A tyrosine on one of the target's helices stands out in this site, with residues from two VH loops gathered around it. The target is a VbhA domain-containing antitoxin protein from Lachnospiraceae, possibly a single domain of it, and the binder is an antibody Fv.

Target sequence: MNYDKRFSDKAIKYLERVKKAGIENRQELDEISRQAYSDYREGILSEKEYGSIYALLIEYRYPR

Starting design: VH: QVQLVQSGAEVKKPGSSVKVSCKASGGSFRFGLIHWVRQAPGQGLEWMGEILPDFGLTDYNQRFKGRVTITADESTSTAYMELSSLRSEDTAVYYCARSDLLSKPFYMDIWGQGTLVTVSS VL: DIVMTQTPLSLSVTPGQPASISCRSSQSLLHSDGIIKLHWYLQKPGQSPQLLIYEASNRFSGVPDRFSGSGSGTDFTLKISRVEAEDVGVYYCMQGLQYPYTFGQGTKLEIK

This is the structural model for those sequences.
Amino acid sequence: MNYDKRFSDKAIKYLERVKKAGIENRQELDEISRQAYSDYREGILSEKEYGSIYALLIEYRYPR
Amino acid sequence: QVQLVQSGAEVKKPGSSVKVSCKASGGSFRFGLIHWVRQAPGQGLEWMGEILPDFGLTDYNQRFKGRVTITADESTSTAYMELSSLRSEDTAVYYCARSDLLSKPFYMDIWGQGTLVTVSS
Amino acid sequence: DIVMTQTPLSLSVTPGQPASISCRSSQSLLHSDGIIKLHWYLQKPGQSPQLLIYEASNRFSGVPDRFSGSGSGTDFTLKISRVEAEDVGVYYCMQGLQYPYTFGQGTKLEIK
Repeated sequence: MNYDKRFSDKAIKYLERVKKAGIENRQELDEISRQAYSDYREGILSEKEYGSIYALLIEYRYPR
Repeated sequence: QVQLVQSGAEVKKPGSSVKVSCKASGGSFRFGLIHWVRQAPGQGLEWMGEILPDFGLTDYNQRFKGRVTITADESTSTAYMELSSLRSEDTAVYYCARSDLLSKPFYMDIWGQGTLVTVSS
Repeated sequence: DIVMTQTPLSLSVTPGQPASISCRSSQSLLHSDGIIKLHWYLQKPGQSPQLLIYEASNRFSGVPDRFSGSGSGTDFTLKISRVEAEDVGVYYCMQGLQYPYTFGQGTKLEIK
């Protein structure tokens, strides 16, 4: 069994977009959330991929 | 440990609307999905729709599209489901339930106590 | 919509005996991520539903090990190795693969 599958290019690009937006660009964070959620619903992103994107989005939208 | 506490039972006339609330206590629901599921007397469970409160994103079962509106108030950690143009067939217990998107896998792990809505003339 | 069909719709079991509940979906519940999006809930009398089994075979926290789930593709089974009085209620399978999420009709478990 192969356990070393990377995240898809699309998931990686979402994570990079979140990091580039940072905590200050709330409008971009909201847009990323909408797009990533749609891709998850459509099966383009796996549950693990979307969960990782969502966790980072929440961290940035509600900084400590 | 989040608990979902729903508003009380309601008796409604056909053609009116009902709005059921679902308040997260002991925590916040901003880290997950809030679903609405109904159960007619003696019948099974029917998924109505969901909201992602943190971002205001909704999805509805097409059977209810046009009659169901799901909203959330982040400041009070409360979600709402409004069902309009009520019919006697809408008599049911309405549940809210949460999926915690941070602790994968995604499933409805916490349920509210249910709200009985009775539609009768 | 994915149709979920449960059999039997009612089950009466002597305490200590096994029980088996079948759930069939109108299409495969295997997601492209390799995960089966089939879940089992129990609704005890007068209570809200509670999660028992997620992703076909994983017991949710606090669920006794006498409960087990199995299956793949379109055919799934929930087994209770030794039924206890606290197991009475209605058991539902649910698919979480595609909207709208759909449930089976339910299987009522009673003690005889």

That tyrosine is target Y54. Numbering runs sequentially along each chain rather than by an antibody scheme, and binder residues are marked VH or VL. Every structure and effect described here comes from computational prediction, not measurement. Each mutant is built on and compared with the template, the best design so far.

The first mutant changes K to H at position 37 of VL, and its predicted affinity goes down. The lysine, in CDR-L1, forms a salt bridge with target E47, whereas histidine only grazes target Y40 and E47. Histidine is shorter and mostly uncharged, so the missing charge pair is the likely cost, especially with acidic VL D33 and E55 nearby.

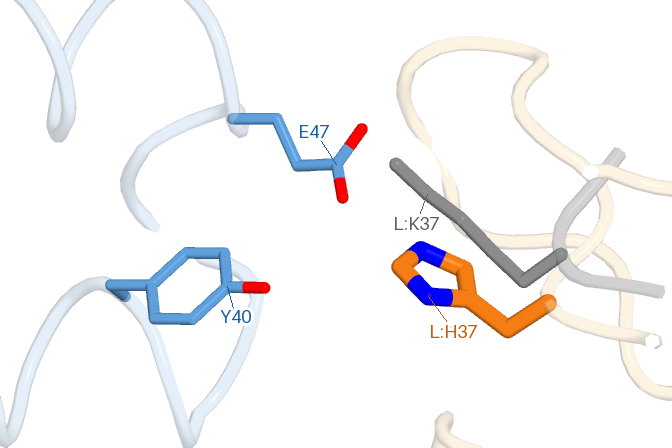
K to H at VL position 37 beside target Y40 and E47, with the old side chain gray, the new one orange and target residues blue. Only one of the repeated predictions is pictured each time, with dashes for its possible hydrogen bonds; the text counts only contacts that most of the models share.

With the template as the baseline, D to G at position 54 and L to I at position 101, both in VH, lower predicted affinity sharply. In the template, VH D54 in CDR-H2 hydrogen bonds to target Y54 and contacts I58 and R61, while VH L101 in CDR-H3 rests against target Y54. The mutant cannot be placed reliably on the target. Glycine may loosen its loop, or isoleucine's branching may fit poorly, but the two effects cannot be separated.

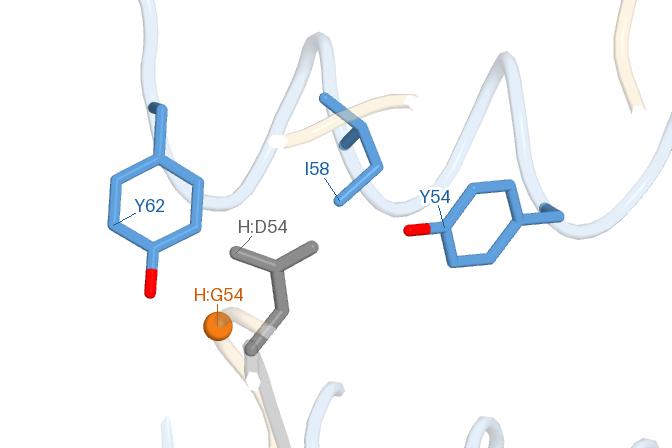
D to G at VH position 54, with target Y54, I58 and Y62.

The modeled complex suggests that Y to R at position 101 of VL tightens binding greatly. This CDR-L3 tyrosine has no consistent contact with the target. Arginine hydrogen bonds to target Y40, and VL Y99 now leans on that ring too. A long, flexible donor seems to reach a partner that the rigid tyrosine misses. This mutant becomes the template.

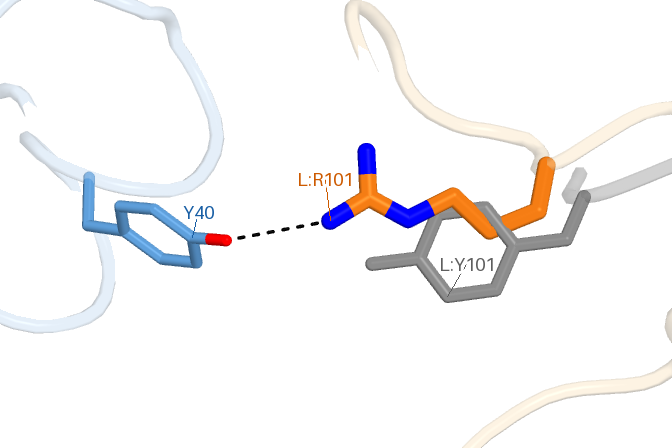
Y to R at VL position 101, with target Y40.

After F to L at position 29 of VH and H to S at position 31 of VL, the binder is expected to gain affinity over the template. VH position 29, in CDR-H1, makes no stable target contact in either form. In CDR-L1, serine gives up the histidine's contact with target S46, and neighboring VL D33 now hydrogen bonds to target S46 and the K48 backbone. A backbone bond from VH G32 to target Y54 is lost. The smaller serine may let the aspartate settle better, though neither mutation is tested alone. Both are carried forward.

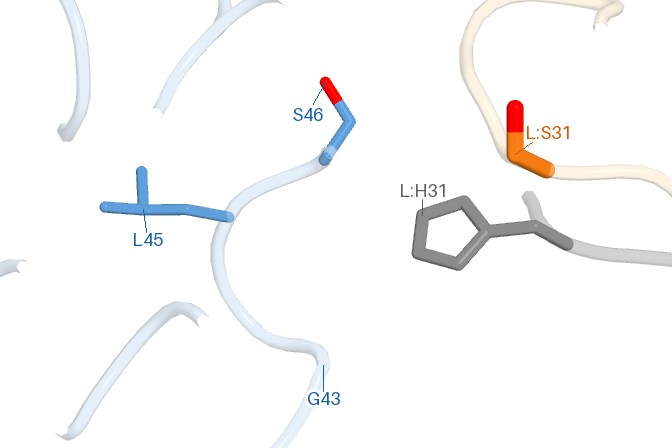
H to S at VL position 31, with target G43, L45 and S46.

For E to H at position 55 of VL, predicted affinity is flat. The CDR-L2 glutamate lies near target E47, a like charge, and histidine only brushes that residue. Removing a repulsion might seem helpful, but VL D33 also loses its hydrogen bond to target S46 while VH G32 regains its bond to target Y54, and the changes may cancel. The template keeps glutamate.

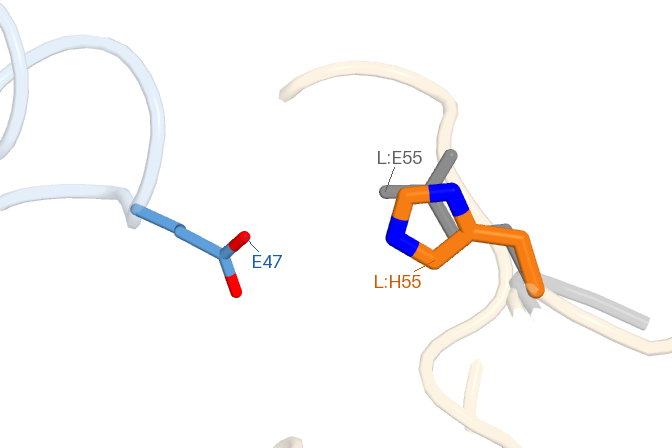
E to H at VL position 55, with target E47.

Relative to the template, L to K at position 57 and T to P at position 58, both in VH, greatly lower computed affinity. The CDR-H2 leucine lies across target S33, R34 and Y37, and lysine keeps only Y37. Proline loses the threonine's faint touch on target Y37, and neighboring contacts rearrange. A positive charge near target R34 could be unfavorable, and proline could distort the backbone, so either may be responsible. Neither is kept.

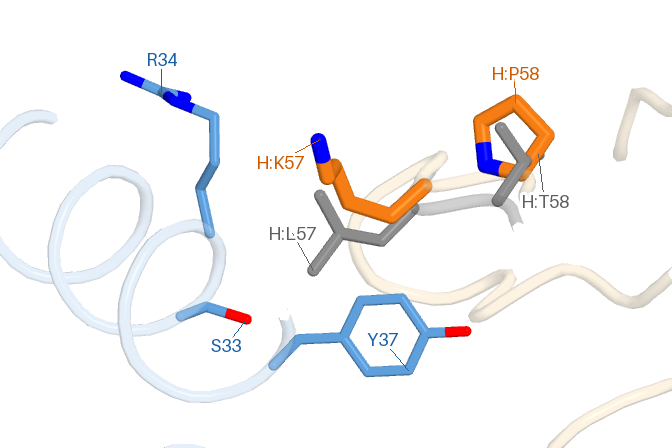
L to K at VH position 57 and T to P at VH position 58, with target S33, R34 and Y37.

Modeling suggests that Y to H at position 99 of VL loosens binding. The CDR-L3 tyrosine sits against target Y40 and R41, while the smaller histidine reaches only R41. VL D33 also loses its hydrogen bond to target S46. Reduced cover of target Y40 may contribute, although the cost could be particular to histidine. The tyrosine stays.

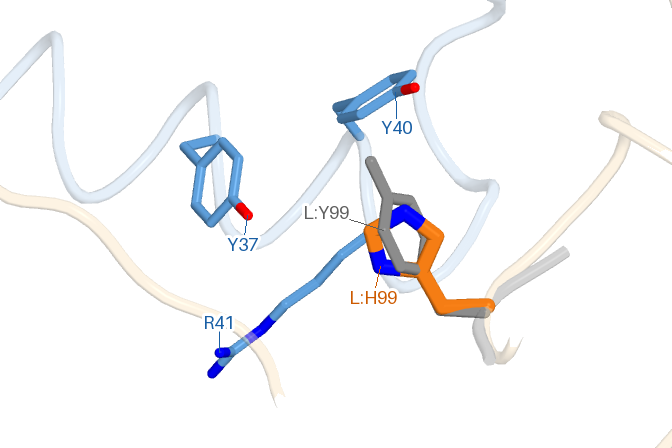
Y to H at VL position 99, with target Y37, Y40 and R41.

After E to K at position 50 of VH, the binder is predicted to show a large loss in affinity. The CDR-H2 glutamate hydrogen bonds to target Y37, and with lysine there is no trustworthy model of the complex to inspect. Lysine's side chain cannot accept a bond from the tyrosine hydroxyl, and it brings positive charge toward an arginine-bearing helix, both plausible reasons. The template is unchanged.

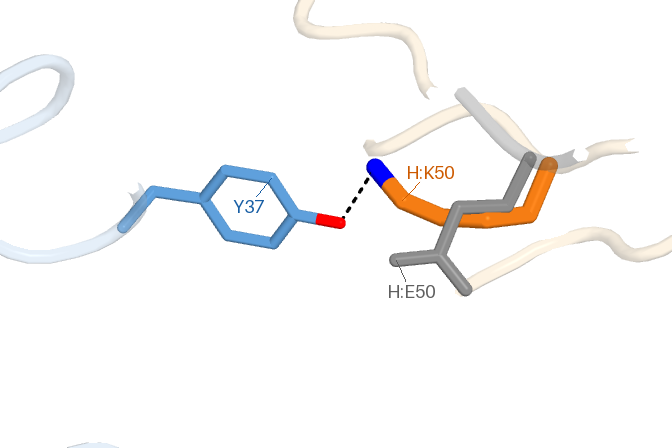
E to K at VH position 50, with target Y37.

For F to N at position 31 of VH with G to A at position 96 of VL, computed affinity comes out level. In CDR-H1, asparagine preserves the backbone hydrogen bond to target Y54 but drops the ring's contacts with target I58 and Y62. In CDR-L3, alanine loses the glycine's marginal contact with target Y40 and E47. Those contacts appear dispensable, or are offset by others, such as VH F106 meeting target G51. The pair is not adopted.

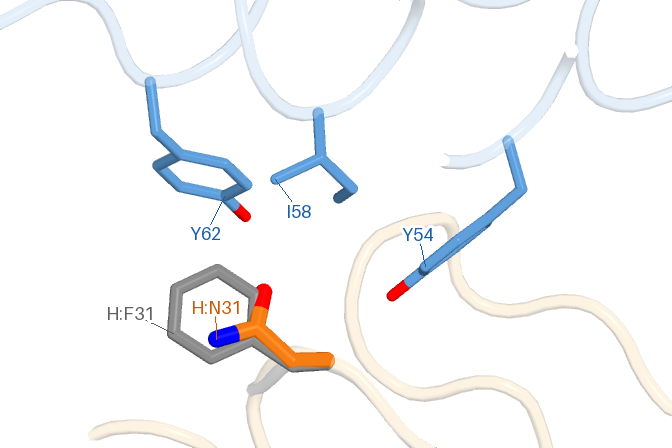
F to N at VH position 31, with target Y54, I58 and Y62.

Against the template baseline, L to W at position 101 of VH lowers predicted affinity steeply. Leucine touches only target Y54, whereas tryptophan spreads over target Y40, E47, Y50, G51 and Y54. Meanwhile VH F106 loses target Y50, VH D59 loses target Y37, and VL I35 loses target K48. The bulky ring probably wins its contacts by crowding an interface that already fits. Leucine is retained.

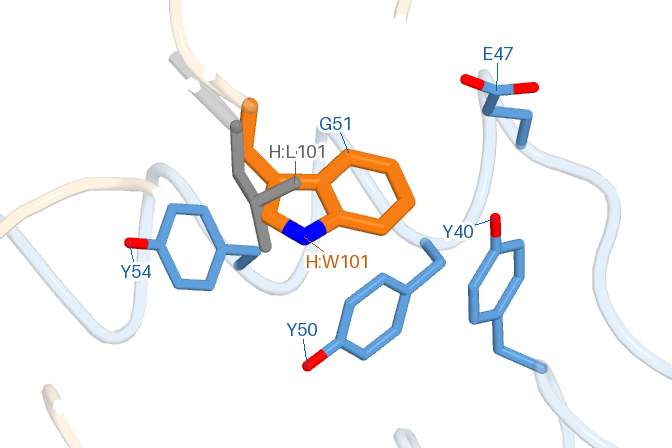
L to W at VH position 101, with target Y40, E47, Y50, G51 and Y54.

The modeled complex suggests that I to Y at position 35 of VL leaves binding about the same. Both side chains lie against target K48 from CDR-L1, and VL D33 trades its hydrogen bond to target S46 for simple contact. Either an aliphatic or an aromatic surface apparently serves beside the lysine, and the template keeps isoleucine.

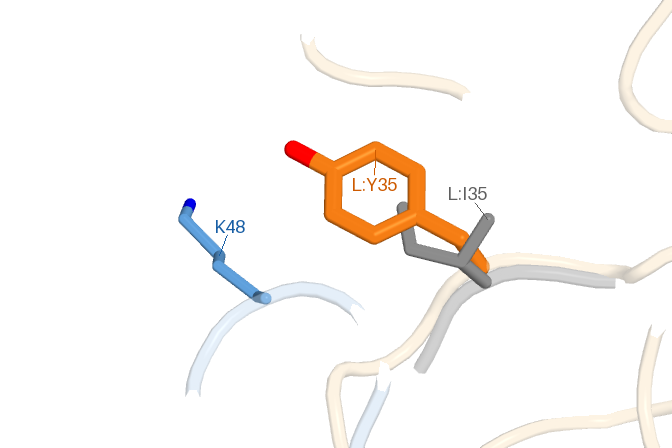
I to Y at VL position 35, with target K48.

After F to Y at position 31 of VH, expected affinity is on a par with the template. Tyrosine repeats the phenylalanine's backbone bond to target Y54 and its contacts with target I58 and Y62, though VH F55 slips off target Y54. The added hydroxyl finds no evident partner, and the mutation is not carried forward.

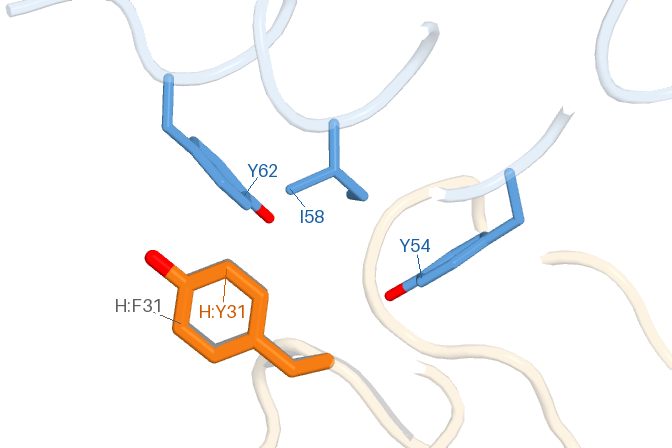
F to Y at VH position 31, with target Y54, I58 and Y62.

The mutant with R to L at position 30 of VH reads flat for predicted affinity. Arginine and leucine both rest on target Y62 from CDR-H1, which suggests that this contact needs no positive charge. VH D54 loses its hydrogen bond to the same tyrosine without apparent net cost. Arginine remains in the template.

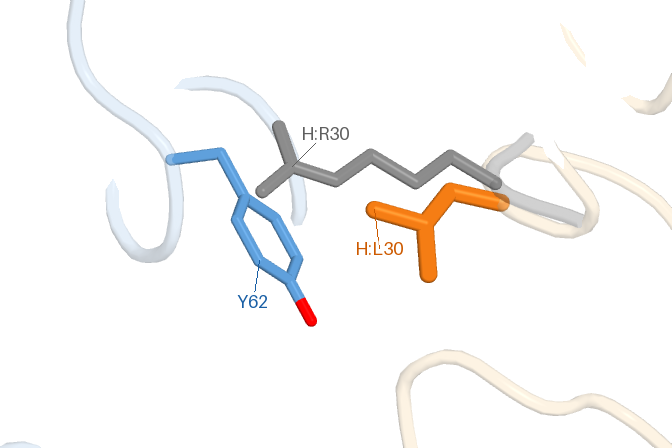
R to L at VH position 30, with target Y62.

Compared with the template, D to M at position 54 of VH and Y to Q at position 99 of VL keep computed affinity at baseline. Methionine loses the aspartate's side-chain hydrogen bonds but still contacts target I58 and Y62, and its backbone bonds to Y62 instead of R61. The VH R30 backbone takes over from VH F31 in bonding to target Y54. Glutamine, like histidine earlier, keeps target R41 and loses Y40, so that loss is either tolerable or compensated here. Neither mutation is kept.

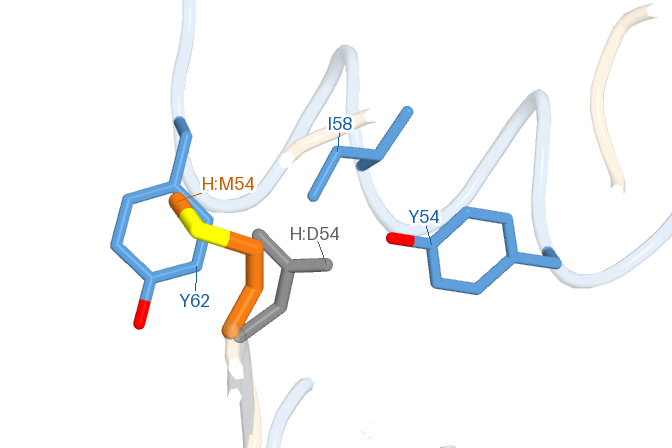
D to M at VH position 54, with target Y54, I58 and Y62.

The model suggests that D to A at position 54 and D to Y at position 59, both in VH, do not appreciably change binding. Alanine holds on only to target Y62. Tyrosine, also in CDR-H2, maintains contact with target Y37 and R41 without the salt bridge. Neither aspartate looks essential in this pairing, so the earlier drop with glycine at VH position 54 probably involves more than lost aspartate contacts. The template stands.

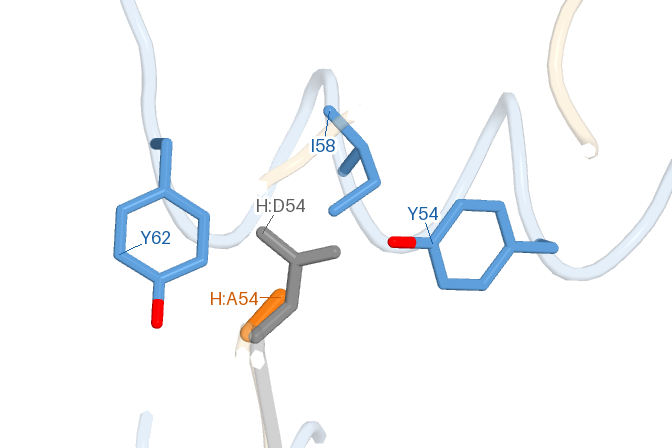
D to A at VH position 54, with target Y54, I58 and Y62.

After F to T at position 55 of VH, the binder is predicted to lose affinity relative to the template. The CDR-H2 phenylalanine nestles among target S33, Y54, L57, I58 and R61, while threonine scarcely reaches S33 and R61. Adjacent VH D54 also loses its bond to target Y54 and its contact with target I58. A small polar side chain likely leaves this largely nonpolar patch unfilled, and phenylalanine is retained.

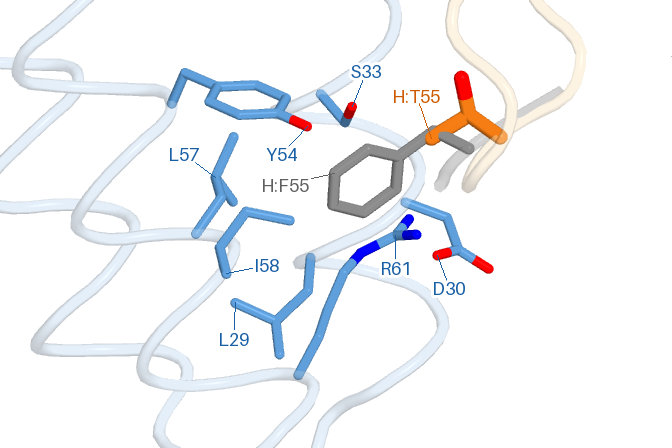
F to T at VH position 55, with target residues including S33, Y54, L57, I58 and R61.

The best design overall carries Y to R at VL position 101, H to S at VL position 31 and F to L at VH position 29. It is predicted to bind far better than the starting design, and its interface is modeled with confidence.

Final design: VH: QVQLVQSGAEVKKPGSSVKVSCKASGGSLRFGLIHWVRQAPGQGLEWMGEILPDFGLTDYNQRFKGRVTITADESTSTAYMELSSLRSEDTAVYYCARSDLLSKPFYMDIWGQGTLVTVSS VL: DIVMTQTPLSLSVTPGQPASISCRSSQSLLSSDGIIKLHWYLQKPGQSPQLLIYEASNRFSGVPDRFSGSGSGTDFTLKISRVEAEDVGVYYCMQGLQYPRTFGQGTKLEIK

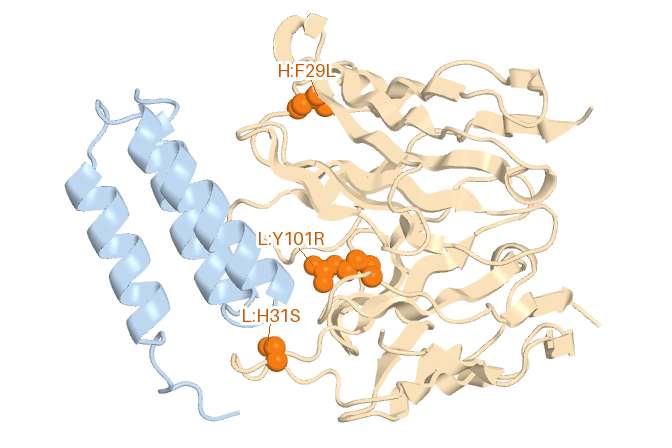
The whole final complex, with the target pale blue, the binder pale orange and side chains that differ from the start as orange spheres.

For this target, the predictions favor well-placed polar partners: arginine at VL 101 for target Y40, lysine at VL 37 for target E47, and glutamate at VH 50 for target Y37. They also favor serine at VL 31 together with leucine at VH 29, a pairing in which VL D33 hydrogen bonds to target S46 and the K48 backbone.

For packing, they favor a large nonpolar ring at VH 55, leucine at VH 101 against target Y54, leucine and threonine at VH 57 and 58, and tyrosine over histidine at VL 99. VH L52, L102 and F106 also line the interface but are untested. VH 30 and 31 and VL 35 and 55 accept the substitutions tried without predicted benefit, and the aspartates at VH 54 and 59 are replaceable in some combinations.

The predictions argue against reversing the charge at VH 50, removing it at VL 37, shrinking VH 55 or crowding VH 101 with tryptophan, however many contacts that adds. They also disfavor both double mutants that put glycine or proline into CDR-H2, although the partner mutations may account for those losses.